# Exploring a nanobody interface with a nucleotidyltransferase

The target is a nucleotidyltransferase from unclassified Desulfobacteraceae: MKRFLQKNREKILQLAYKHGASDVRVFDNPNPDHQNQIGFLVNLDQGRTLLDQGGLLMDLQELLNCEVYVFTEKGLKDDYRKRILKQAVVL

The starting nanobody, numbered sequentially rather than by an antibody scheme: QVQLVESGGALVQPGGSLRLSCAASGFTDPPVLSRWYRQAPGKEREWVAGMLAVGGRTSYEDSVKGRFTISRDDARNTVYLQMNSLKPEDTAVYYCNVWDGDNYWGQGTQVTVSS

Predicted starting complex, target first:
């Protein structure tokens, strides 16, 4: 599963940079009811908005051809925040 | 309360066309990202198409490129999926998804492509 993320690491980081995102971390199964998902946790530069986050999400979904989620720490809801922060690994 | 309601699913012959609709309510502004997914029996849900609200950029899964078109009508707060040249492998329940920082899902509409 994570091998194709490493194969695409540079492309993923380039897409993140394009949208003003940094500190890219990855985690599995953001929704435990569904399989084959990839979550990304990123930091958005000052002045970036949900439009940048959505653009990054769409670029990553197109690149990876699977269900993708993109979160910021501020956007993590309390009910899964600790789990995601513990699981997330620097790309 | 946000609600998404899909419609337009039907039984259609191979080579036929369908237009699916996803009516959104409870939003004050159009969502940032609108998407269609599909799930065939016994398979994982898969992404089909997506559209950004600003700029109108669209993206498609490879097997549907050139056959399917996502679009939206902002006045009606409705997202469409125009499906042409349908094949039996397109048979699935189609789900609308919108994203505004949170994900919202519809109930699905059944598309069956069969002789």
């Amino acid at each position: 599963m994570k091998r194709f993320l490493q194969k695409n690491r540079e492309k993923i980081l380039q897409l993140a940079y394009k949208h003003g995102a940094s500190d890219v971390r990855v985690f599995d199964n953001p929704n435990p009811d569904h399989q084959n998902q990839i979550g990304f946790l990123v930091n958005l530069d000052q002045g970036r908005t949900l439009l940048d986050q959505g653009g990054l999400l769409m670029d990553l979904q197109e690149l990876l051809n699977c269900e993708v989620y993109v979160f910021t720490e501020k956007g993590l809801k309390d009910d899964y925040r600790k789990r995601i922060l513990k699981q997330a690994v620097v790309l | 309360q946000v609600q998404l309601v899909e419609s337009g699913g039907a039984l259609v012959q191979p080579g036929g066309s369908l237009r699916l609709s996803c009516a959104a309510s409870g939003f004050t502004d159009p969502p940032v990202l609108s998407r269609w997914y599909r799930q065939a029996p016994g398979k994982e849900r898969e992404w089909v198409a997506g559209m950004l609200a600003v700029g109108g950029r669209t993206s498609y899964e490879d097997s549907v490129k050139g056959r399917f078109t996502i679009s939206r009508d902002d006045a009606r707060n409705t997202v469409y999926l125009q499906m042409n040249s349908l094949k039996p492998e397109d048979t699935a329940v189609y789900y609308c998804n919108v994203w505004d920082g949170d994900n919202y899902w519809g109930q699905g509409t059944q598309v069956t492509v069969s002789s």

Every structure and every effect on binding described here comes from computation, not experiment.

## 1. G50L and W99M

The mutant containing G50L and W99M is predicted to bind far more loosely than the starting design, which remains the incumbent, the best design so far. In the binder's CDR3 loop, Trp99 rests against target Leu50, Gln53, Gly54 and Leu57, while methionine keeps only Gln53. In CDR2, the new leucine reaches target Met58 and Gln61. Losing the broad aromatic ring plausibly hurts, though either replacement could be responsible.

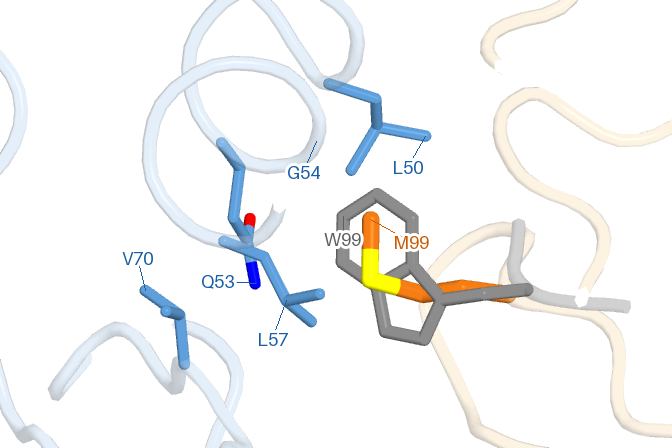
W99M beside target Leu50, Gln53, Gly54 and Leu57, with the old side chain gray, the new one orange and target residues blue. Only one of the repeated predictions is pictured each time, with dashes for its possible hydrogen bonds; the text counts only contacts that most of the models share.

## 2. G50T and S59E

Predicted affinity after G50T and S59E is sharply reduced. Binder Ser59, in CDR2, originally hydrogen-bonds to target Glu62, so a glutamate there would bring two negative charges together. That repulsion is only an inference, because the mutant cannot be placed reliably on the target.

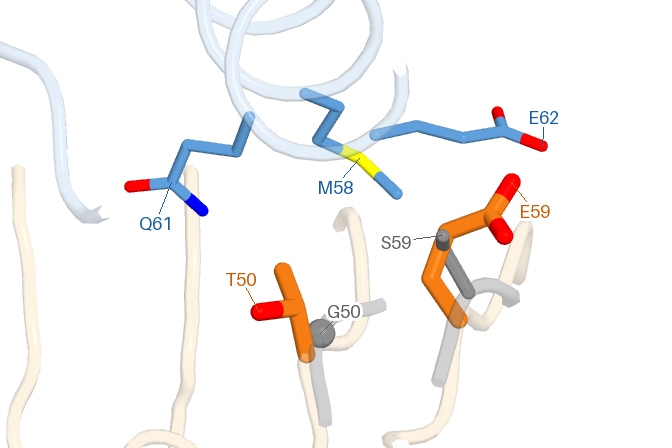
S59E and G50T with target Met58, Gln61 and Glu62.

## 3. T58I and G101Y

Against the incumbent, T58I with G101Y lowers predicted affinity. Binder position 58 only grazes target Met58 with either side chain. In CDR3, Tyr101 settles against target Leu50, which glycine hardly reached. That added contact does not explain the decline.

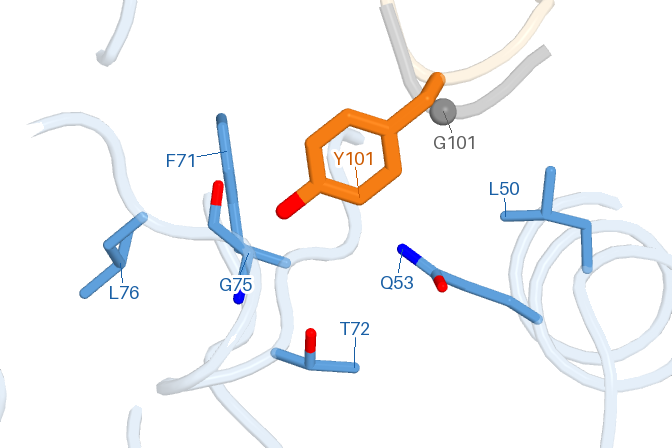
G101Y with target Leu50, Gln53 and Phe71.

## 4. L33I and G50T

The modelled consequence of L33I and G50T is much weaker binding. In CDR1, binder Leu33 lies against target Leu57 and Met58; isoleucine trades the Leu57 contact for Gly54. Binder Thr50 gains a hydrogen bond to target Gln61, but binder Leu52 loses target Met58. Both new side chains branch close to the backbone, which may fit poorly against this helix.

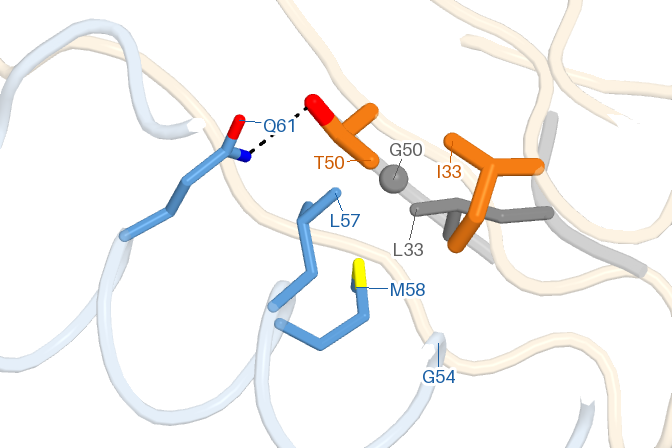
L33I and G50T with target Gly54, Leu57, Met58 and Gln61.

## 5. V32L and L33S

The sequence containing V32L and L33S is expected to bind far more loosely. In the incumbent, these CDR1 residues cover a hydrophobic patch formed by target Leu50, Leu51, Leu57 and Met58. The mutant has no dependable bound structure, but a small, polar serine would probably cover that patch poorly.

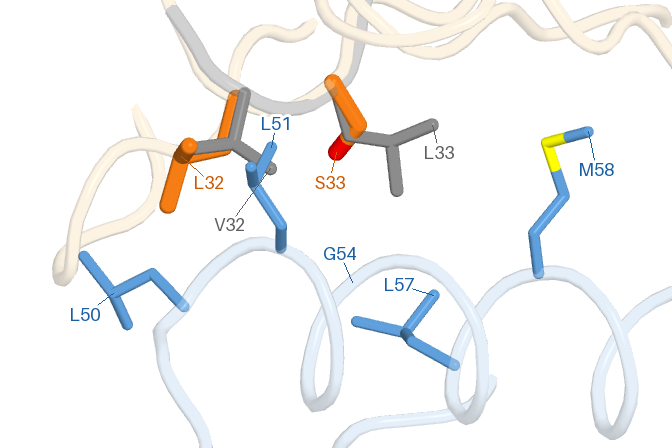
V32L and L33S laid onto the incumbent's pose, with target Leu50, Leu51, Leu57 and Met58.

## 6. R35Y and S59Y

After R35Y and S59Y, computed affinity is greatly reduced. Binder Arg35, in CDR1, and Ser59 originally hydrogen-bond to target Gln61 and Glu62, respectively. Two rigid rings may be hard to accommodate here, although the mutant's placement is too uncertain to tell.

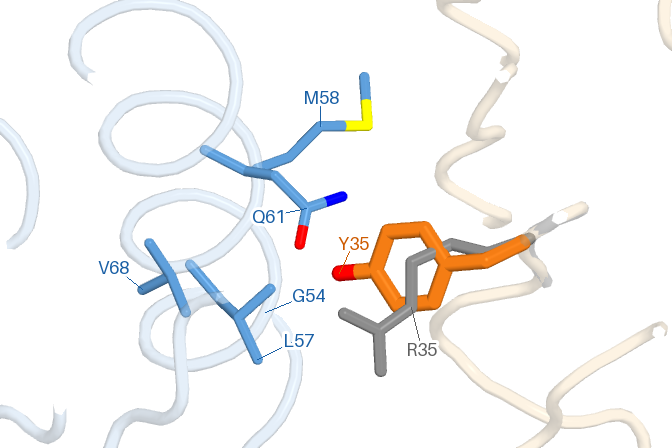
R35Y laid onto the incumbent's pose, with target Leu57, Met58, Gln61 and Val68.

## 7. L52T and R57K

With the incumbent as the baseline, L52T and R57K leave predicted affinity about the same. In CDR2, Thr52 keeps leucine's contact with target Met58 but loses Gly54 and Gly55. Binder Lys57 retains arginine's salt bridge to target Asp59 while giving up Glu62 and Met58. Binder Leu33 now reaches target Gly54, perhaps compensating. Neither replacement is carried forward.

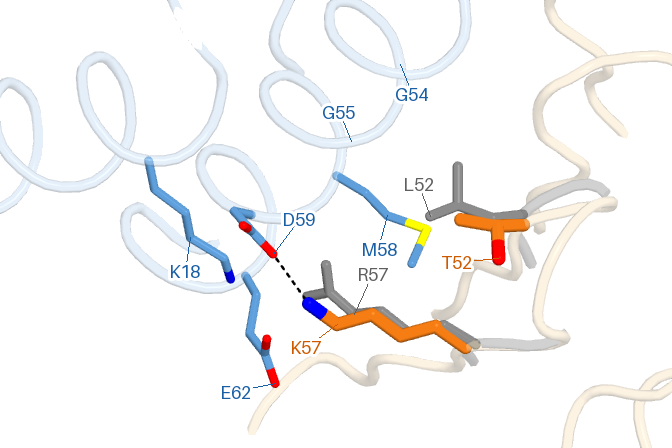
R57K and L52T with target Gly54, Gly55, Met58, Asp59 and Glu62.

## 8. M51V and S59R

The predicted consequence of M51V and S59R is stronger binding, and this mutant becomes the incumbent. Binder Arg59 keeps serine's packing against target Met58 and Glu62 and forms salt bridges with Asp59 and Glu62, despite the target's positive Lys18 nearby. Binder Lys65 also pairs with target Glu62, while binder Arg57 releases both Glu62 and Met58.

Binder position 51 hardly meets the target before or after. Better charge pairing therefore seems the likelier explanation, although the two replacements are not tested separately.

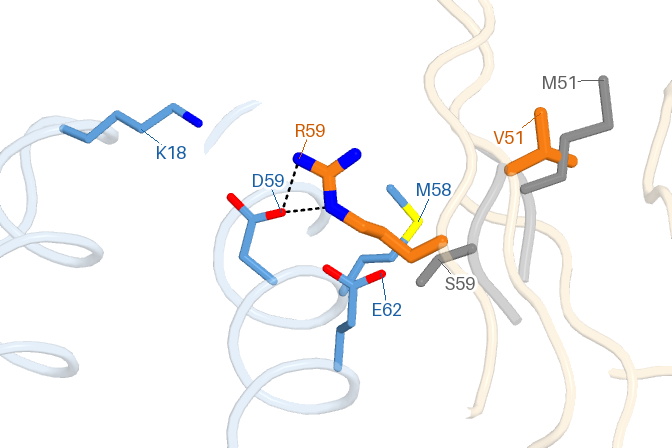
S59R and M51V with target Lys18, Met58, Asp59 and Glu62.

## 9. L52M and W99Y

The mutant carrying L52M and W99Y is predicted to bind much more loosely than the new incumbent. Binder Met52 touches the same residues as leucine. Binder Tyr99 gains a hydrogen bond to target Gln53 but loses target Leu50, as methionine did at this position. This suggests that tryptophan's larger ring system matters.

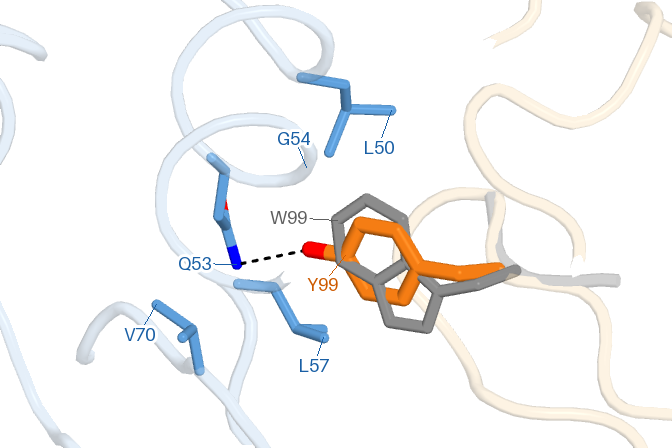
W99Y with target Leu50, Gln53, Gly54 and Leu57.

## 10. L52Y and R59S

Modelled affinity after L52Y and R59S falls steeply. The nanobody shifts, neither new residue holds a stable contact, and the salt bridges from binder position 59 disappear. Since Ser59 was compatible with the original pose, the shift may reflect bulky Tyr52 failing to fit where leucine lay against target Gly54 and Gly55.

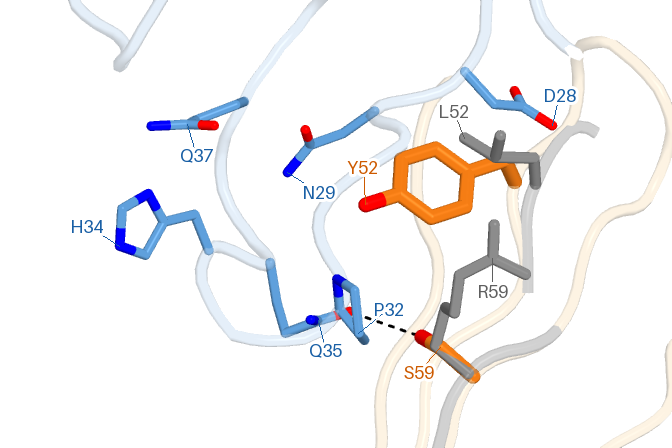
L52Y and R59S with the old binder laid onto the new pose, near target Pro32, His34 and Gln35.

## 11. L52E and D100T

Relative to the incumbent, L52E with D100T greatly lowers expected affinity. The pose shifts again, leaving neither new side chain in lasting contact. Binder Asp100, in CDR3, only skimmed target Leu50, whereas binder Leu52 covered target Gly54, Gly55 and Met58. Burying a charge on that nonpolar surface is probably costly.

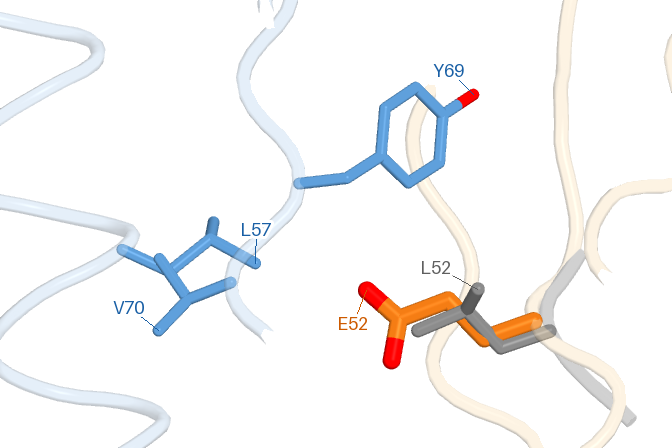
L52E with the old binder laid onto the new pose, near target Leu57, Tyr69 and Val70.

## 12. L33F and R57Q

The computed result of L33F and R57Q is much weaker binding. No trustworthy bound arrangement emerges, so explanations are tentative. Phenylalanine may crowd the space that binder Leu33 fills beside target Leu57 and Met58, and neutral glutamine cannot reproduce binder Arg57's salt bridge to target Asp59.

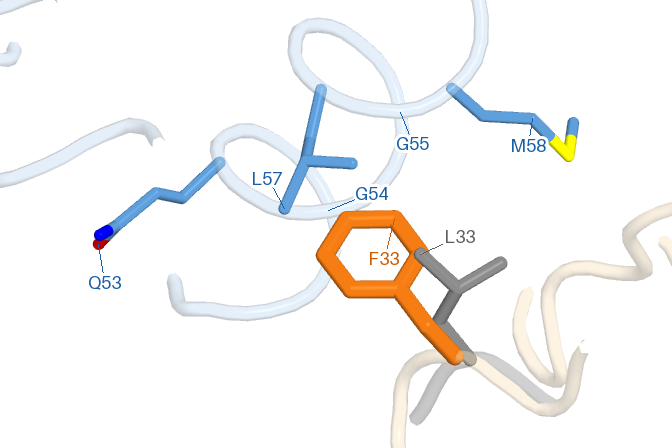
L33F laid onto the incumbent's pose, with target Gly54, Leu57 and Met58.

## 13. G50F and G101P

The sequence with G50F and G101P is predicted to bind far less tightly. Both new residues make contacts the glycines scarcely did: binder Phe50 with target Met58 and Gln61, and binder Pro101 with target Leu50. However, binder Arg35 loses its hydrogen bond to target Gln61, and binder Trp47 and Leu52 each lose some packing. The added bulk may displace useful neighbors.

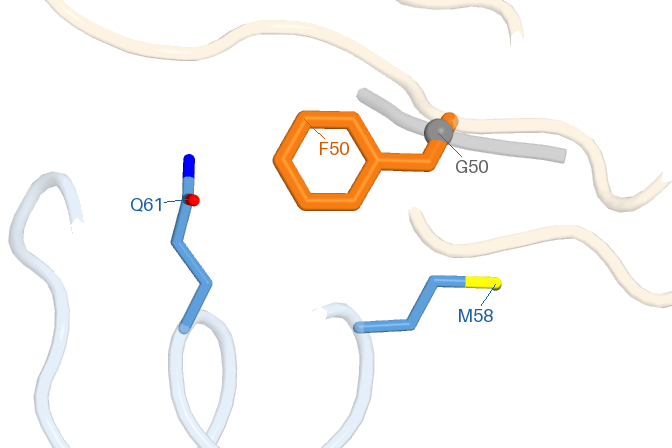
G50F with target Met58 and Gln61.

## 14. R35V and V54E

Predicted affinity after R35V and V54E is improved, making this mutant the incumbent. Binder Val35 gives up arginine's hydrogen bond to target Gln61, while Glu54, in CDR2, keeps valine's contact with target Leu51.

Elsewhere, binder Asn103 meets target Tyr69, and binder Trp105 meets target His34 and Glu67, though salt bridges from binder Arg45 and Lys65 are lost. A smaller residue at position 35 may let this face settle closer, but Glu54 could also contribute.

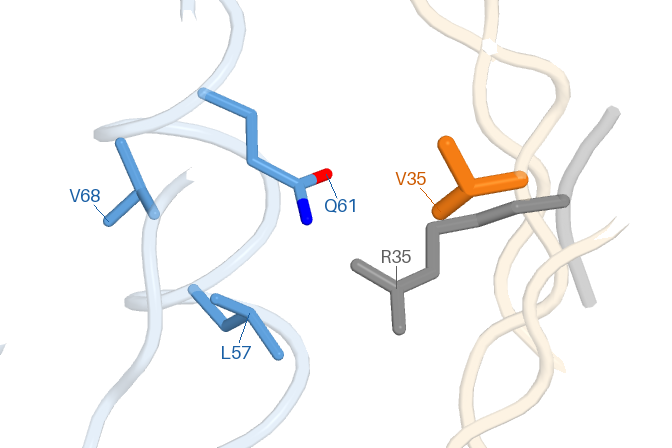
R35V with target Leu57, Gln61 and Val68.

## 15. D100T and N103M

Compared with that incumbent, D100T and N103M raise predicted affinity, and both are carried forward. In CDR3, Met103 keeps asparagine's contact with target Tyr69 and also reaches Leu57, a pair well suited to a flexible, nonpolar side chain. In the binder's framework, Tyr37 gains a hydrogen bond to the backbone of target Cys66. Binder position 100 stays peripheral, so Met103 is the likelier, though unproven, contributor.

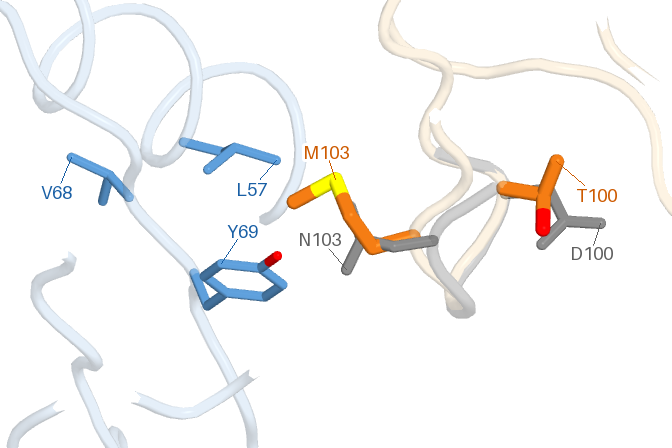
N103M and D100T with target Leu57, Val68 and Tyr69.

## 16. G50R and D102E

The expected consequence of G50R and D102E is greatly weakened binding. Binder Arg50 reaches target Met58 and hydrogen-bonds to Gln61, but binder Leu33 loses Met58 and binder Tyr37 loses target Cys66. In CDR3, Glu102 touches target Lys77 without the salt bridge that aspartate made. Crowding, the lost charge pair or both could be responsible.

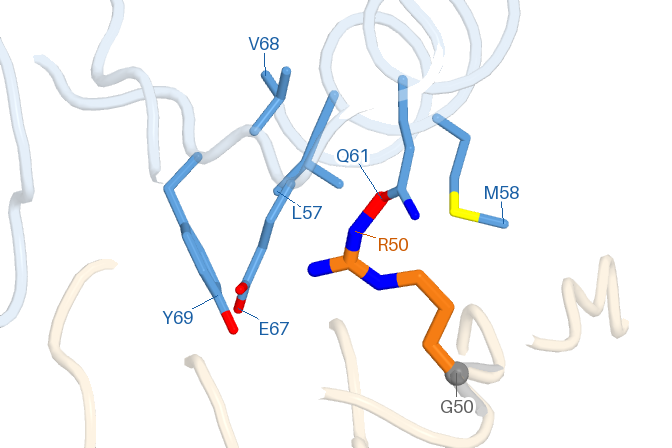
G50R with the old binder laid onto the new pose, near target Leu57, Met58 and Gln61.

## 17. R59N and G101R

The mutant containing R59N and G101R is modelled as binding far more loosely. Binder Asn59 hydrogen-bonds to the backbone of target Met58 but forfeits arginine's salt bridge with Glu62. Binder Arg101, like glycine, only brushes target Leu50. The result is consistent with a preference for positive charge at binder position 59.

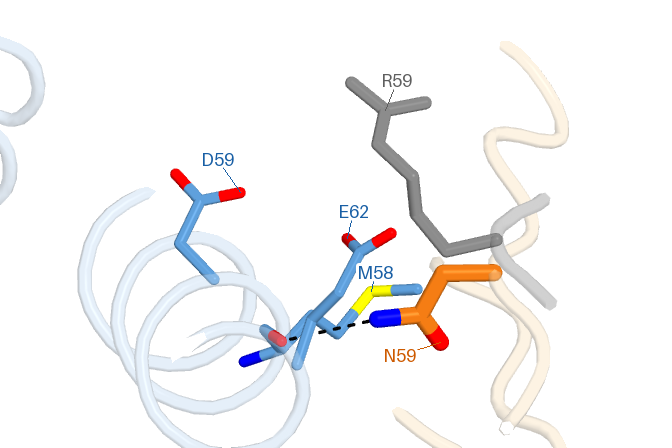
R59N with target Met58, Asp59 and Glu62.

## 18. V32A and R57S

After V32A and R57S, predicted affinity is sharply reduced. Binder Ala32 scarcely reaches target Leu50 and Leu51, which valine covered, and binder Met103 loses target Leu57. Binder Arg57 has little contact in this incumbent, as does its serine replacement, so lost hydrophobic packing seems the more probable cause.

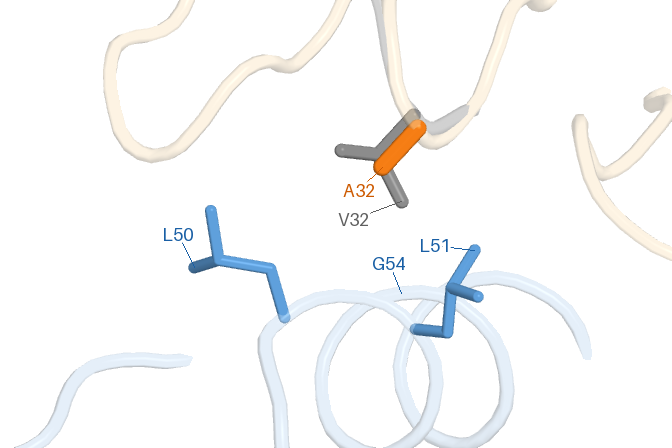
V32A with target Leu50, Leu51 and Gly54.

## What this target wants from a binder

The best design overall is mutant 15, which carries R35V, M51V, V54E, S59R, D100T and N103M. It has a confidently modelled interface and is predicted to bind far more tightly than the starting nanobody.

Its sequence: QVQLVESGGALVQPGGSLRLSCAASGFTDPPVLSVWYRQAPGKEREWVAGVLAEGGRTRYEDSVKGRFTISRDDARNTVYLQMNSLKPEDTAVYYCNVWTGDMYWGQGTQVTVSS

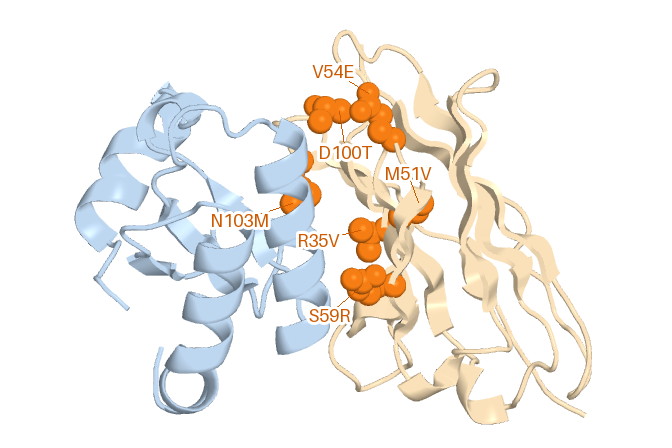
The final complex, with the target pale blue, the binder pale orange and side chains that differ from the start as orange spheres.

The predictions favor a closely fitted hydrophobic surface over the target's helical stretch from Leu50 to Met58. On the binder, that means medium aliphatic side chains at Val32, Leu33 and Leu52, a broad aromatic ring at Trp99, and a flexible Met103 spanning target Leu57 and Tyr69.

Around this core, they favor complementary charges: binder Arg59 with target Glu62, and binder Asp102 with target Lys77. The binder's framework contributes too, with Tyr37 and Trp47 hydrogen-bonding to target Gln61, Arg45 pairing with target Glu67, and Trp105 hydrogen-bonding to target Tyr69. A compact valine appears to suit binder position 35.

Because replacements come in pairs, lessons about single positions remain inferences. Still, the predictions argue against enlarging binder Gly50, shrinking Val32 or Trp99, reshaping Leu33, or placing an acid at position 52 or 59. Gly50 is the most instructive: larger residues there can add contacts of their own, yet every mutant that replaces it is predicted to bind far more weakly.